The target is a nuclear transport factor 2 family protein from Erythrobacteraceae, or possibly one domain of it. Its site is a largely helical surface bordered by loops and strands, and the binder is an antibody Fv.

Target sequence: MFSWLTKSRLQTARAFVEAMNGRDFAQIKNYLADDVRFIDSSGRELQSADKCLELFHRLLATAPDLQIEIGAIAERGNDILISGRSKTSTAELRGASQWRAKVEGGKIIEWQMYSNRLTPSLILLLMKDES

Starting antibody: VH: QVQLQESGAELVRPGASVKLSCKASGYTGTSYYMNWVKQRPGQGLEWIGNIKTSSGNTNYNQKFKDKATLTVDKSSNTAYIQLSSPTSEDSAVYYCTRYDGSISYWGQGTTLTVSA VL: DIQLTQSPALMSASPGEKVTMTCSASSSVDLLYWYQQKPRSSPKPWIYLGSKLVSGVPARFSGSGSGTSYSLTISSMEAEDAATYYCQQGDSYPLTFGGGTKLELK

The predicted pose of the binder on its target:
Amino acid sequence: MFSWLTKSRLQTARAFVEAMNGRDFAQIKNYLADDVRFIDSSGRELQSADKCLELFHRLLATAPDLQIEIGAIAERGNDILISGRSKTSTAELRGASQWRAKVEGGKIIEWQMYSNRLTPSLILLLMKDES
Amino acid sequence: QVQLQESGAELVRPGASVKLSCKASGYTGTSYYMNWVKQRPGQGLEWIGNIKTSSGNTNYNQKFKDKATLTVDKSSNTAYIQLSSPTSEDSAVYYCTRYDGSISYWGQGTTLTVSA
Amino acid sequence: DIQLTQSPALMSASPGEKVTMTCSASSSVDLLYWYQQKPRSSPKPWIYLGSKLVSGVPARFSGSGSGTSYSLTISSMEAEDAATYYCQQGDSYPLTFGGGTKLELK
Repeated sequence: MFSWLTKSRLQTARAFVEAMNGRDFAQIKNYLADDVRFIDSSGRELQSADKCLELFHRLLATAPDLQIEIGAIAERGNDILISGRSKTSTAELRGASQWRAKVEGGKIIEWQMYSNRLTPSLILLLMKDES
Repeated sequence: QVQLQESGAELVRPGASVKLSCKASGYTGTSYYMNWVKQRPGQGLEWIGNIKTSSGNTNYNQKFKDKATLTVDKSSNTAYIQLSSPTSEDSAVYYCTRYDGSISYWGQGTTLTVSA
Repeated sequence: DIQLTQSPALMSASPGEKVTMTCSASSSVDLLYWYQQKPRSSPKPWIYLGSKLVSGVPARFSGSGSGTSYSLTISSMEAEDAATYYCQQGDSYPLTFGGGTKLELK
């Protein structure tokens, strides 16, 4: 029972990254819980799938060559921990990255980015009040 | 910048299979979908299907499943649509389009005319 | 399949008039897009996620709605706005378009 549930949650997190890499917004939406929390590397948060979808549309339009390369993925308690690289010609988004996901019912309910250094707040970068 | 260049206009006889192409340039990545859309003169847009450029996996609109075959050549960044047994109902402009965040990129369209 | 119904199919507006057109979905959608198409040109992305303007789209355009009911509004018609507008849903395969609203300059 534990191993099946572990693989299912881990596979959900991996599939979400693959959907992002494929620009498959139907699948991106399907993997997001309606009340998902997105937390960027500065600790800023977005609530709801609607806000996350807006963020992801802007992210992929800003960095059309962005690909997330998973290096390692592991379960720790109720969290899925992901380490890897963001590959892109957009310097602000490039480099080694870590993520933490909570998965319930086949959906991401929480997604947190970590970056070690000068990575700008993704939310401020993409969701600022430009009209 | 992403650009999609489609093959030139085609005139074919009924029943003569035809293959249209869409070459991507600018950014071509390894893991996204190329879509194909049909537009008959003076009419709306119909989604035919798409193909994942990294794997060749396809999704088809049921209406076109027996009409269209989508393929991709990764080495040339070129997607193809092959239309089997064309009839006058297949005369249309065929667009390739790529979804990329808040912006979709569209080819210029290829006009296919199936002469009676 | 999610069917999109656009209304009206054809409309006219004089310069300066407010224009509103609608897109109704047969079931709830979140990934709703609008395109502008002029004769002999490919569709151009115009609005994403029902309400967000694509970069370069004039501020007189707006989108609104959610669920099964969406609209596109032009606050003050300009001659260059004469075009056909299509909505499109990205929520599920097959991806589908509305039948279009042709907007003519009166």

Numbering runs sequentially along each chain. All structures, and all gains, losses and neutral effects, are computational estimates rather than measurements. Each variant is compared with the parent sequence, the best design up to that point.

The first variant combines heavy-chain G101->A with light-chain Y33->L, Y48->L and L49->P, and is predicted to be a far poorer binder. In the parent, all three light-chain residues pack against target H57, and Y33 also hydrogen-bonds to it. Stripping these contacts may be costly, but the variant has no reliable pose and no single mutation can be blamed.

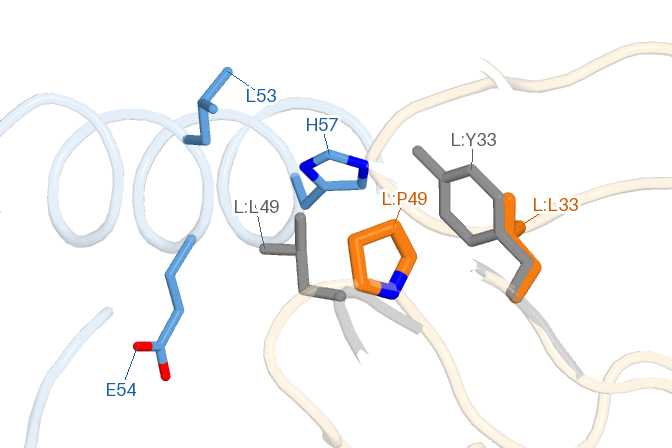
Light-chain L49->P and Y33->L are overlaid on the parent's pose near target L53, E54 and H57, with old side chains gray, new ones orange and target residues blue. Each close-up shows one of several predicted models, with close polar atoms joined by dashes; the discussion ignores those that don't recur across predictions.

With heavy-chain G101->L alone, binding is expected to decrease sharply. The glycine only grazes target F25 and H57, yet leucine leaves the placement uncertain. The loop probably has little room here, or needs glycine's backbone flexibility.

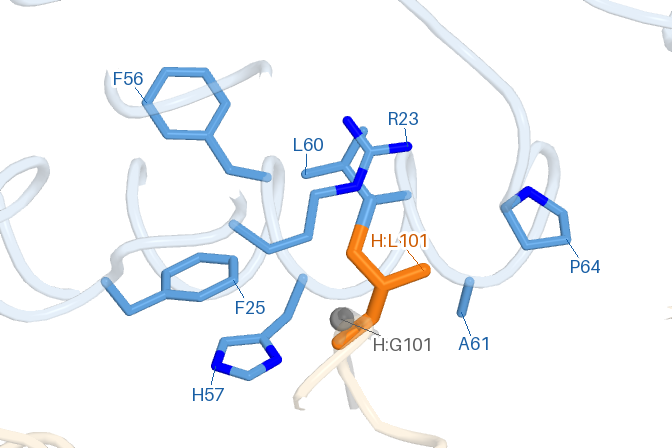
Heavy-chain G101->L is shown near target F25, H57 and L60.

As far as predicted binding goes, light-chain K52->N is highly detrimental. Lysine packs against target E54 and forms a salt bridge with it, whereas the shorter, uncharged asparagine yields no dependable pose. The charge pair appears important.

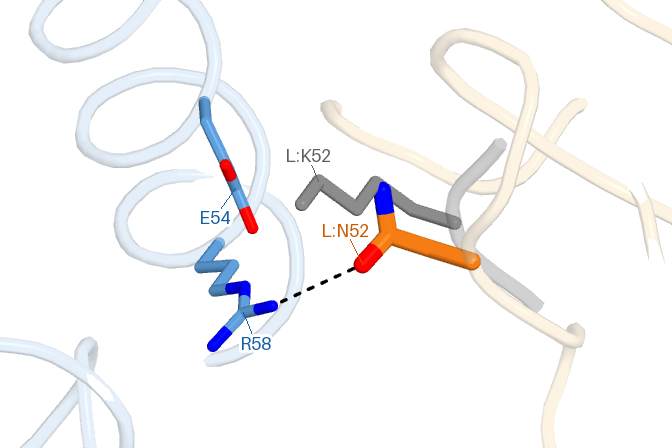
Light-chain K52->N is shown near target E54 and R58.

Heavy-chain Y33->Q with light-chain Y93->H is predicted to make a better binder. Glutamine trades tyrosine's packing on target D24 for a hydrogen bond to the backbone of target G22, while histidine gives up a faint contact with D24. A slimmer polar group may suit this edge, although the effects cannot be separated. Both mutations enter the parent sequence.

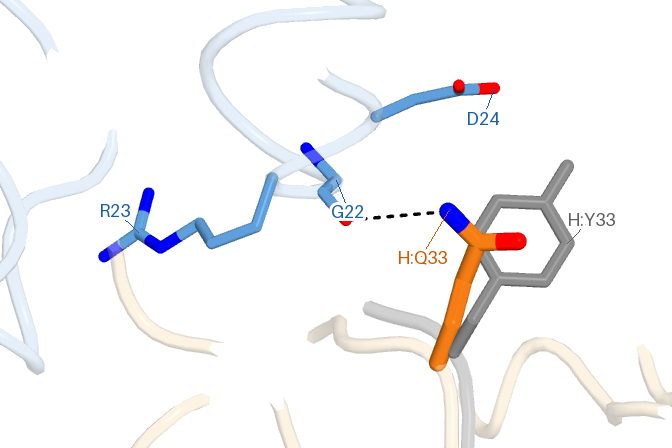
Heavy-chain Y33->Q is shown near target G22, R23 and D24.

With heavy-chain T30->L, Q33->P, K52->I and I103->H, binding is expected to fall steeply. No convincing pose emerges. Leucine and proline cannot reproduce the side-chain hydrogen bonds to target Q67 and G22, which may contribute; the other two positions have no stable target contact in the parent.

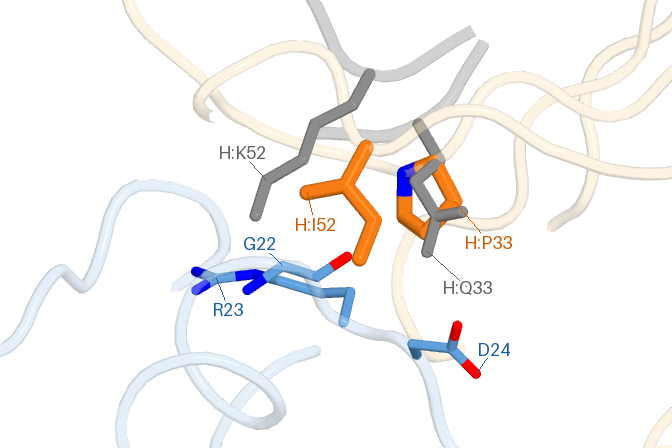
Heavy-chain Q33->P and K52->I are shown near target G22, R23 and D24.

For modelled binding, light-chain L31->F, Y33->T, L49->F and G90->K together are very harmful. Threonine loses the hydrogen bond to target H57, and F49 lacks leucine's contacts with target L53 and E54. The antibody shifts, breaking the salt bridge between heavy-chain D100 and target R23. New packing by F31 and a backbone hydrogen bond from K90 to target A26 evidently do not compensate.

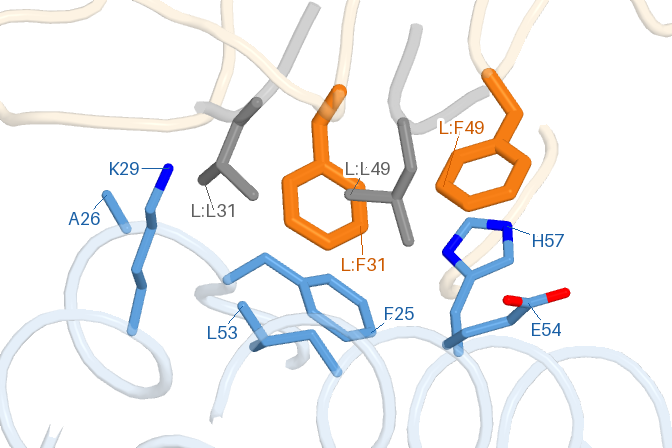
Light-chain L31->F and L49->F are shown near target F25, L53 and H57.

Heavy-chain Q33->P with S102->P is predicted to give a poorer binder. The prolines pack on target G22 and H57, respectively, but glutamine's hydrogen bond disappears, as does one from heavy-chain R98 to the target P64 backbone. Nonpolar contact seems an inadequate substitute.

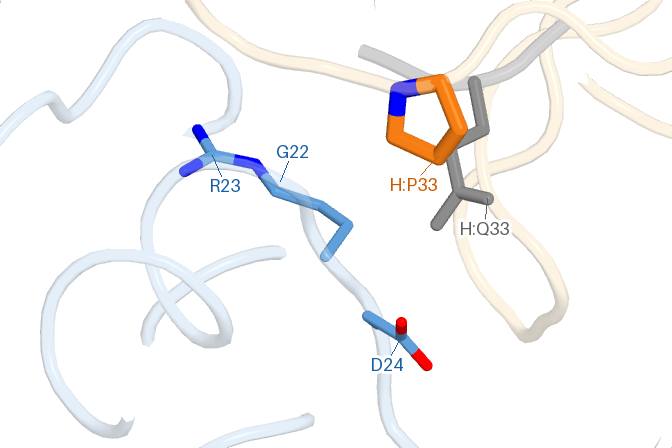
Heavy-chain Q33->P is shown near target G22, R23 and D24.

With light-chain D30->Y, binding is expected to decrease. Aspartate's salt bridge with target K29 gives way to tyrosine contacts with target D50, L53 and E54. The pose moves, and light-chain Y48 loses its hydrogen bond to target R58. The small acid probably holds the antibody in a more favorable position.

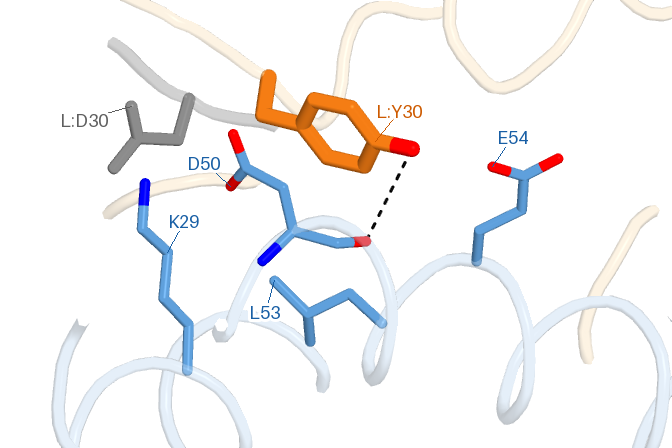
Light-chain D30->Y is shown near target K29, D50, L53 and E54.

Heavy-chain Y27->I, Y32->I and Y105->P with light-chain Y48->H are strongly detrimental to predicted binding. In the parent, Y27 rests on target P64 and D65, and Y48 engages target H57 and R58, while the other two tyrosines make only glancing contact. Losing so much aromatic surface may explain why no clear pose is found.

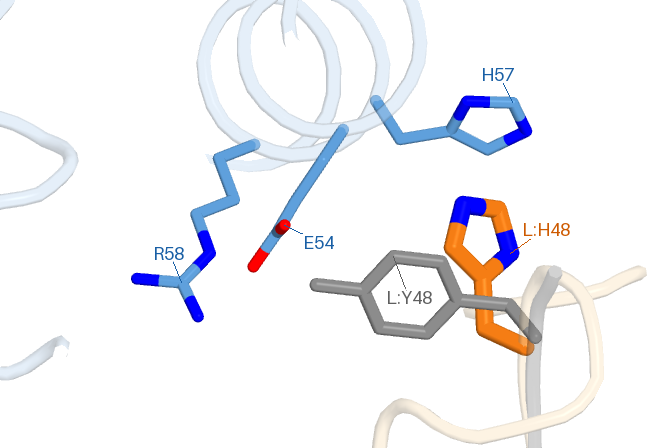
Light-chain Y48->H is overlaid on the parent's pose near target E54, H57 and R58.

Light-chain D91->N is predicted to improve the binder. Asparagine gives up a salt bridge with target K29 and only brushes that residue and target A26, so local contacts do not explain the gain. Elsewhere, heavy-chain D100 acquires a backbone hydrogen bond with target A61, which may help. The mutation is carried forward.

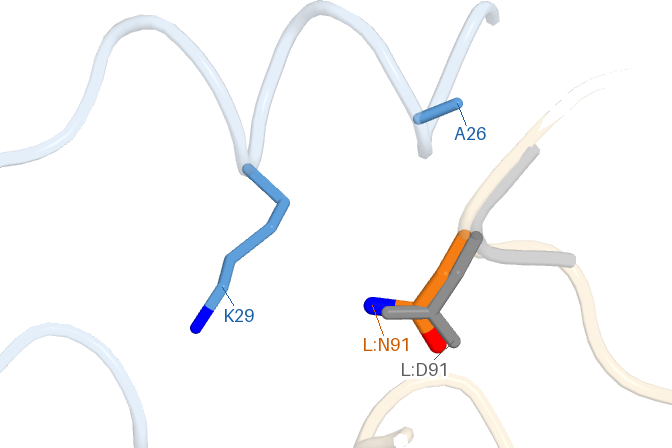
Light-chain D91->N is shown near target A26 and K29.

With heavy-chain T30->D, binding is expected to stay about level. Threonine's packing on target D65 and Q67 is exchanged for a salt bridge with target K87. The two seem of similar value, perhaps because pairing charges means shedding bound water. The parent keeps threonine.

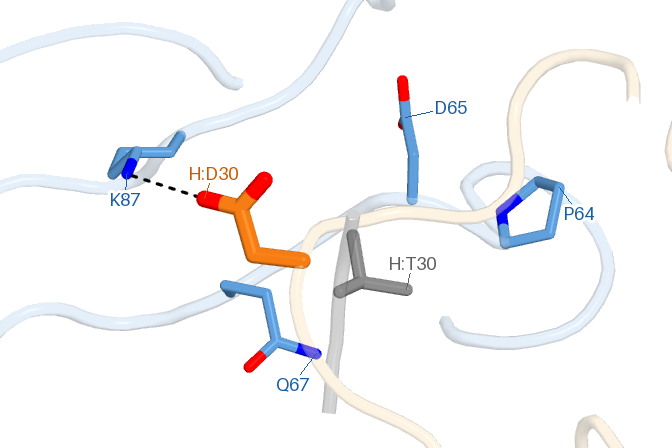
Heavy-chain T30->D is shown near target D65, Q67 and K87.

In the computed comparison, heavy-chain Y32->R, Y99->F, D100->E and G101->D are very damaging, and the pose is unresolved. Glutamate lengthens the side chain that pairs with target R23, and aspartate puts a charge beside hydrophobic target F25 and L60. Either could hurt, but this variant also replaces two tyrosines.

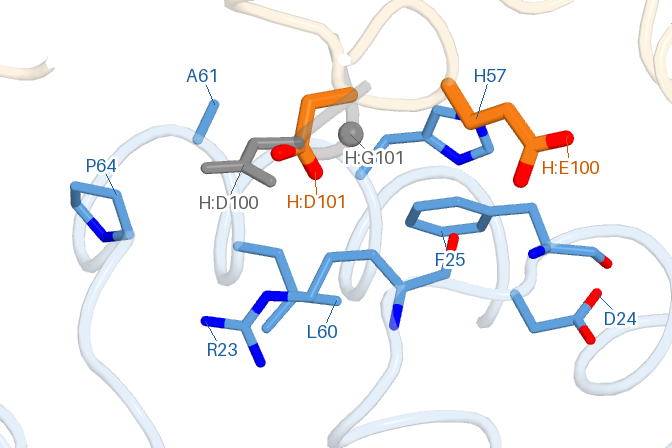
Heavy-chain D100->E and G101->D are overlaid on the parent's pose near target R23, F25 and L60.

Heavy-chain G101->A with light-chain L31->E, Y48->H and L49->R is predicted to leave a much poorer binder. A101 packs on target F25 and L60, E31 hydrogen-bonds to target H57, and R49 pairs with target E54. However, the pose shifts, both leucines' packing on target L53 is gone, and H48 makes no lasting contact. Charged groups seem poor replacements on this partly hydrophobic patch.

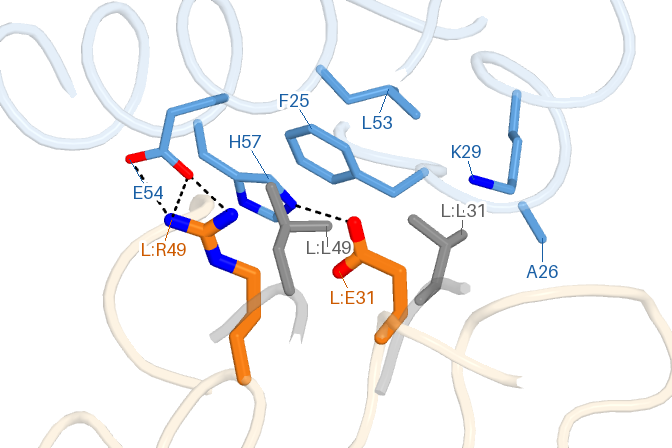
Light-chain L31->E and L49->R are shown near target F25, L53, E54 and H57.

With heavy-chain Q33->T and S102->G and light-chain L31->F and Y48->S, binding is expected to drop markedly. No trustworthy pose remains. The shorter side chains may fail to reach target G22, H57 and R58, while phenylalanine may crowd leucine's place against target F25, K29 and L53.

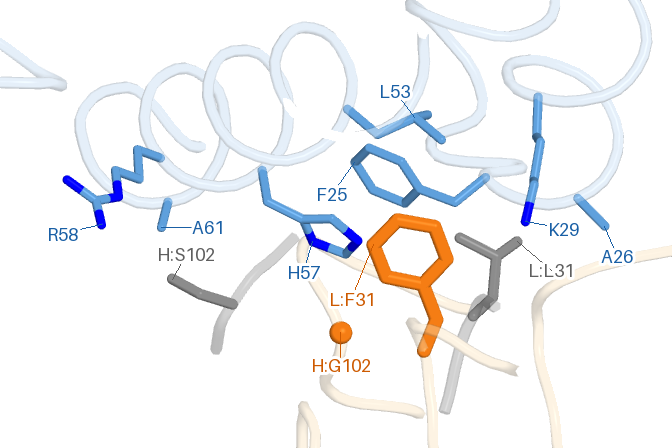
Light-chain L31->F and heavy-chain S102->G are shown near target F25, L53 and H57.

For predicted binding, heavy-chain S102->V is detrimental. Valine still packs on target H57 and adds contact with target A61, but serine's backbone-to-backbone hydrogen bond with H57 is lost. The branched side chain may keep the two backbones apart.

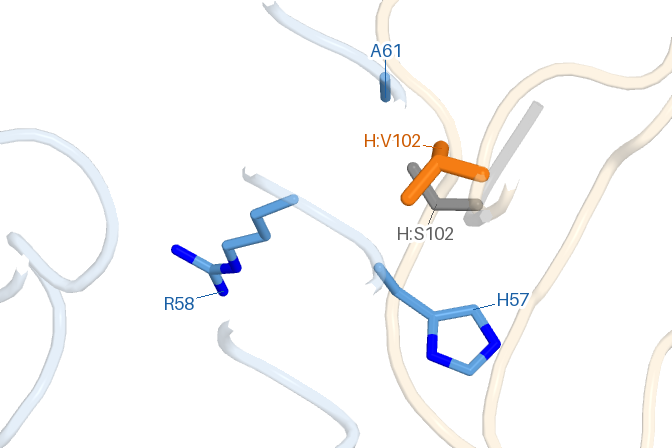
Heavy-chain S102->V is shown near target H57, R58 and A61.

Heavy-chain Y32->L and G101->T with light-chain L31->H and N91->Y are predicted to produce a far weaker binder. The variant cannot be placed with confidence. It alters leucine's packing on target F25, K29 and L53 and again replaces the glycine, a plausible liability given the G101->L result.

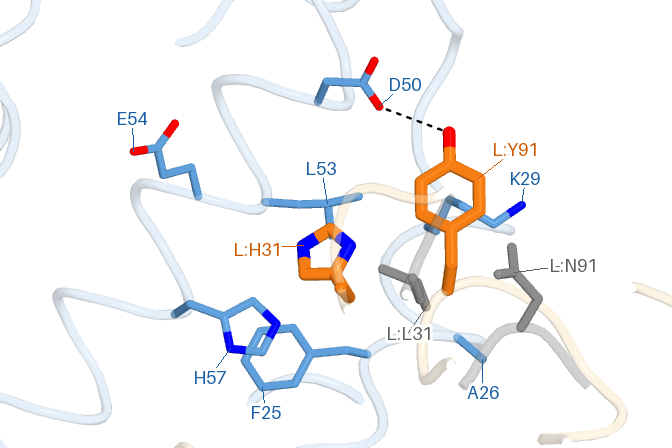
Light-chain L31->H and N91->Y are shown near target F25, A26, K29 and L53.

With heavy-chain T30->D and S102->A and light-chain G90->M and N91->D, binding is expected to increase. Heavy-chain D30 pairs with target K87, and light-chain D91 regains its salt bridge with target K29. Alanine, unlike valine, preserves both the packing and the backbone hydrogen bond at target H57. Methionine, like glycine, only skims target A26. Since T30->D alone is neutral and D91->N is favorable in an earlier parent, the salt bridges cannot simply take the credit. All four mutations are kept.

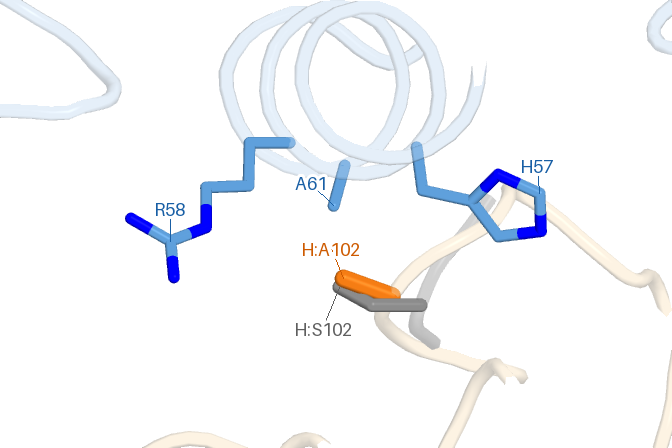
Heavy-chain S102->A is shown near target H57, R58 and A61.

This variant is the best overall, with a confidently modelled interface and predicted binding far better than at the start. Its net mutations are heavy-chain T30->D, Y33->Q and S102->A and light-chain G90->M and Y93->H.

Final antibody: VH: QVQLQESGAELVRPGASVKLSCKASGYTGDSYQMNWVKQRPGQGLEWIGNIKTSSGNTNYNQKFKDKATLTVDKSSNTAYIQLSSPTSEDSAVYYCTRYDGAISYWGQGTTLTVSA VL: DIQLTQSPALMSASPGEKVTMTCSASSSVDLLYWYQQKPRSSPKPWIYLGSKLVSGVPARFSGSGSGTSYSLTISSMEAEDAATYYCQQMDSHPLTFGGGTKLELK

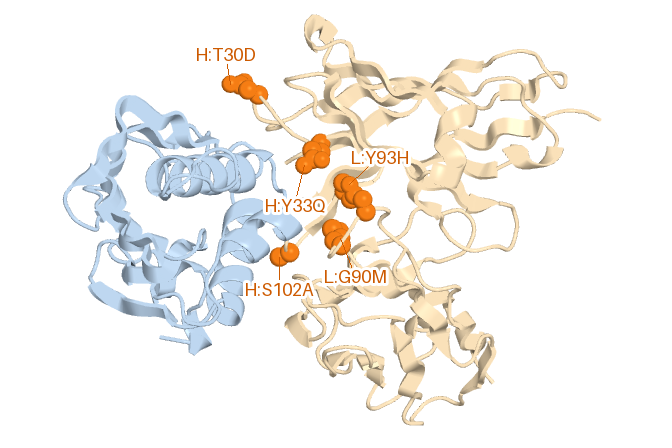
The final complex is shown with the target pale blue, the antibody pale orange and side chains that differ from the start as orange spheres.

The predictions favor a binder that surrounds target H57 with light-chain Y33, Y48 and L49 and covers target F25 with light-chain L31, although these residues are varied only in combinations. Single mutations give firmer support for glycine at heavy-chain 101, a positive charge at light-chain 52 facing target E54, and a small acid at light-chain 30 facing target K29. Heavy-chain 102 suits a small residue, serine or alanine, that permits backbone hydrogen bonding to target H57.

Around this core, the favored design keeps heavy-chain Y27 against target D65, Q33 bonded to the target G22 backbone, and D100 paired with target R23. Salt bridges from heavy-chain 30 and light-chain 91 appear optional. The predictions argue against bulk at heavy-chain 101, branching at 102, prolines at the interface, and new contacts that come at the price of shifting the whole antibody.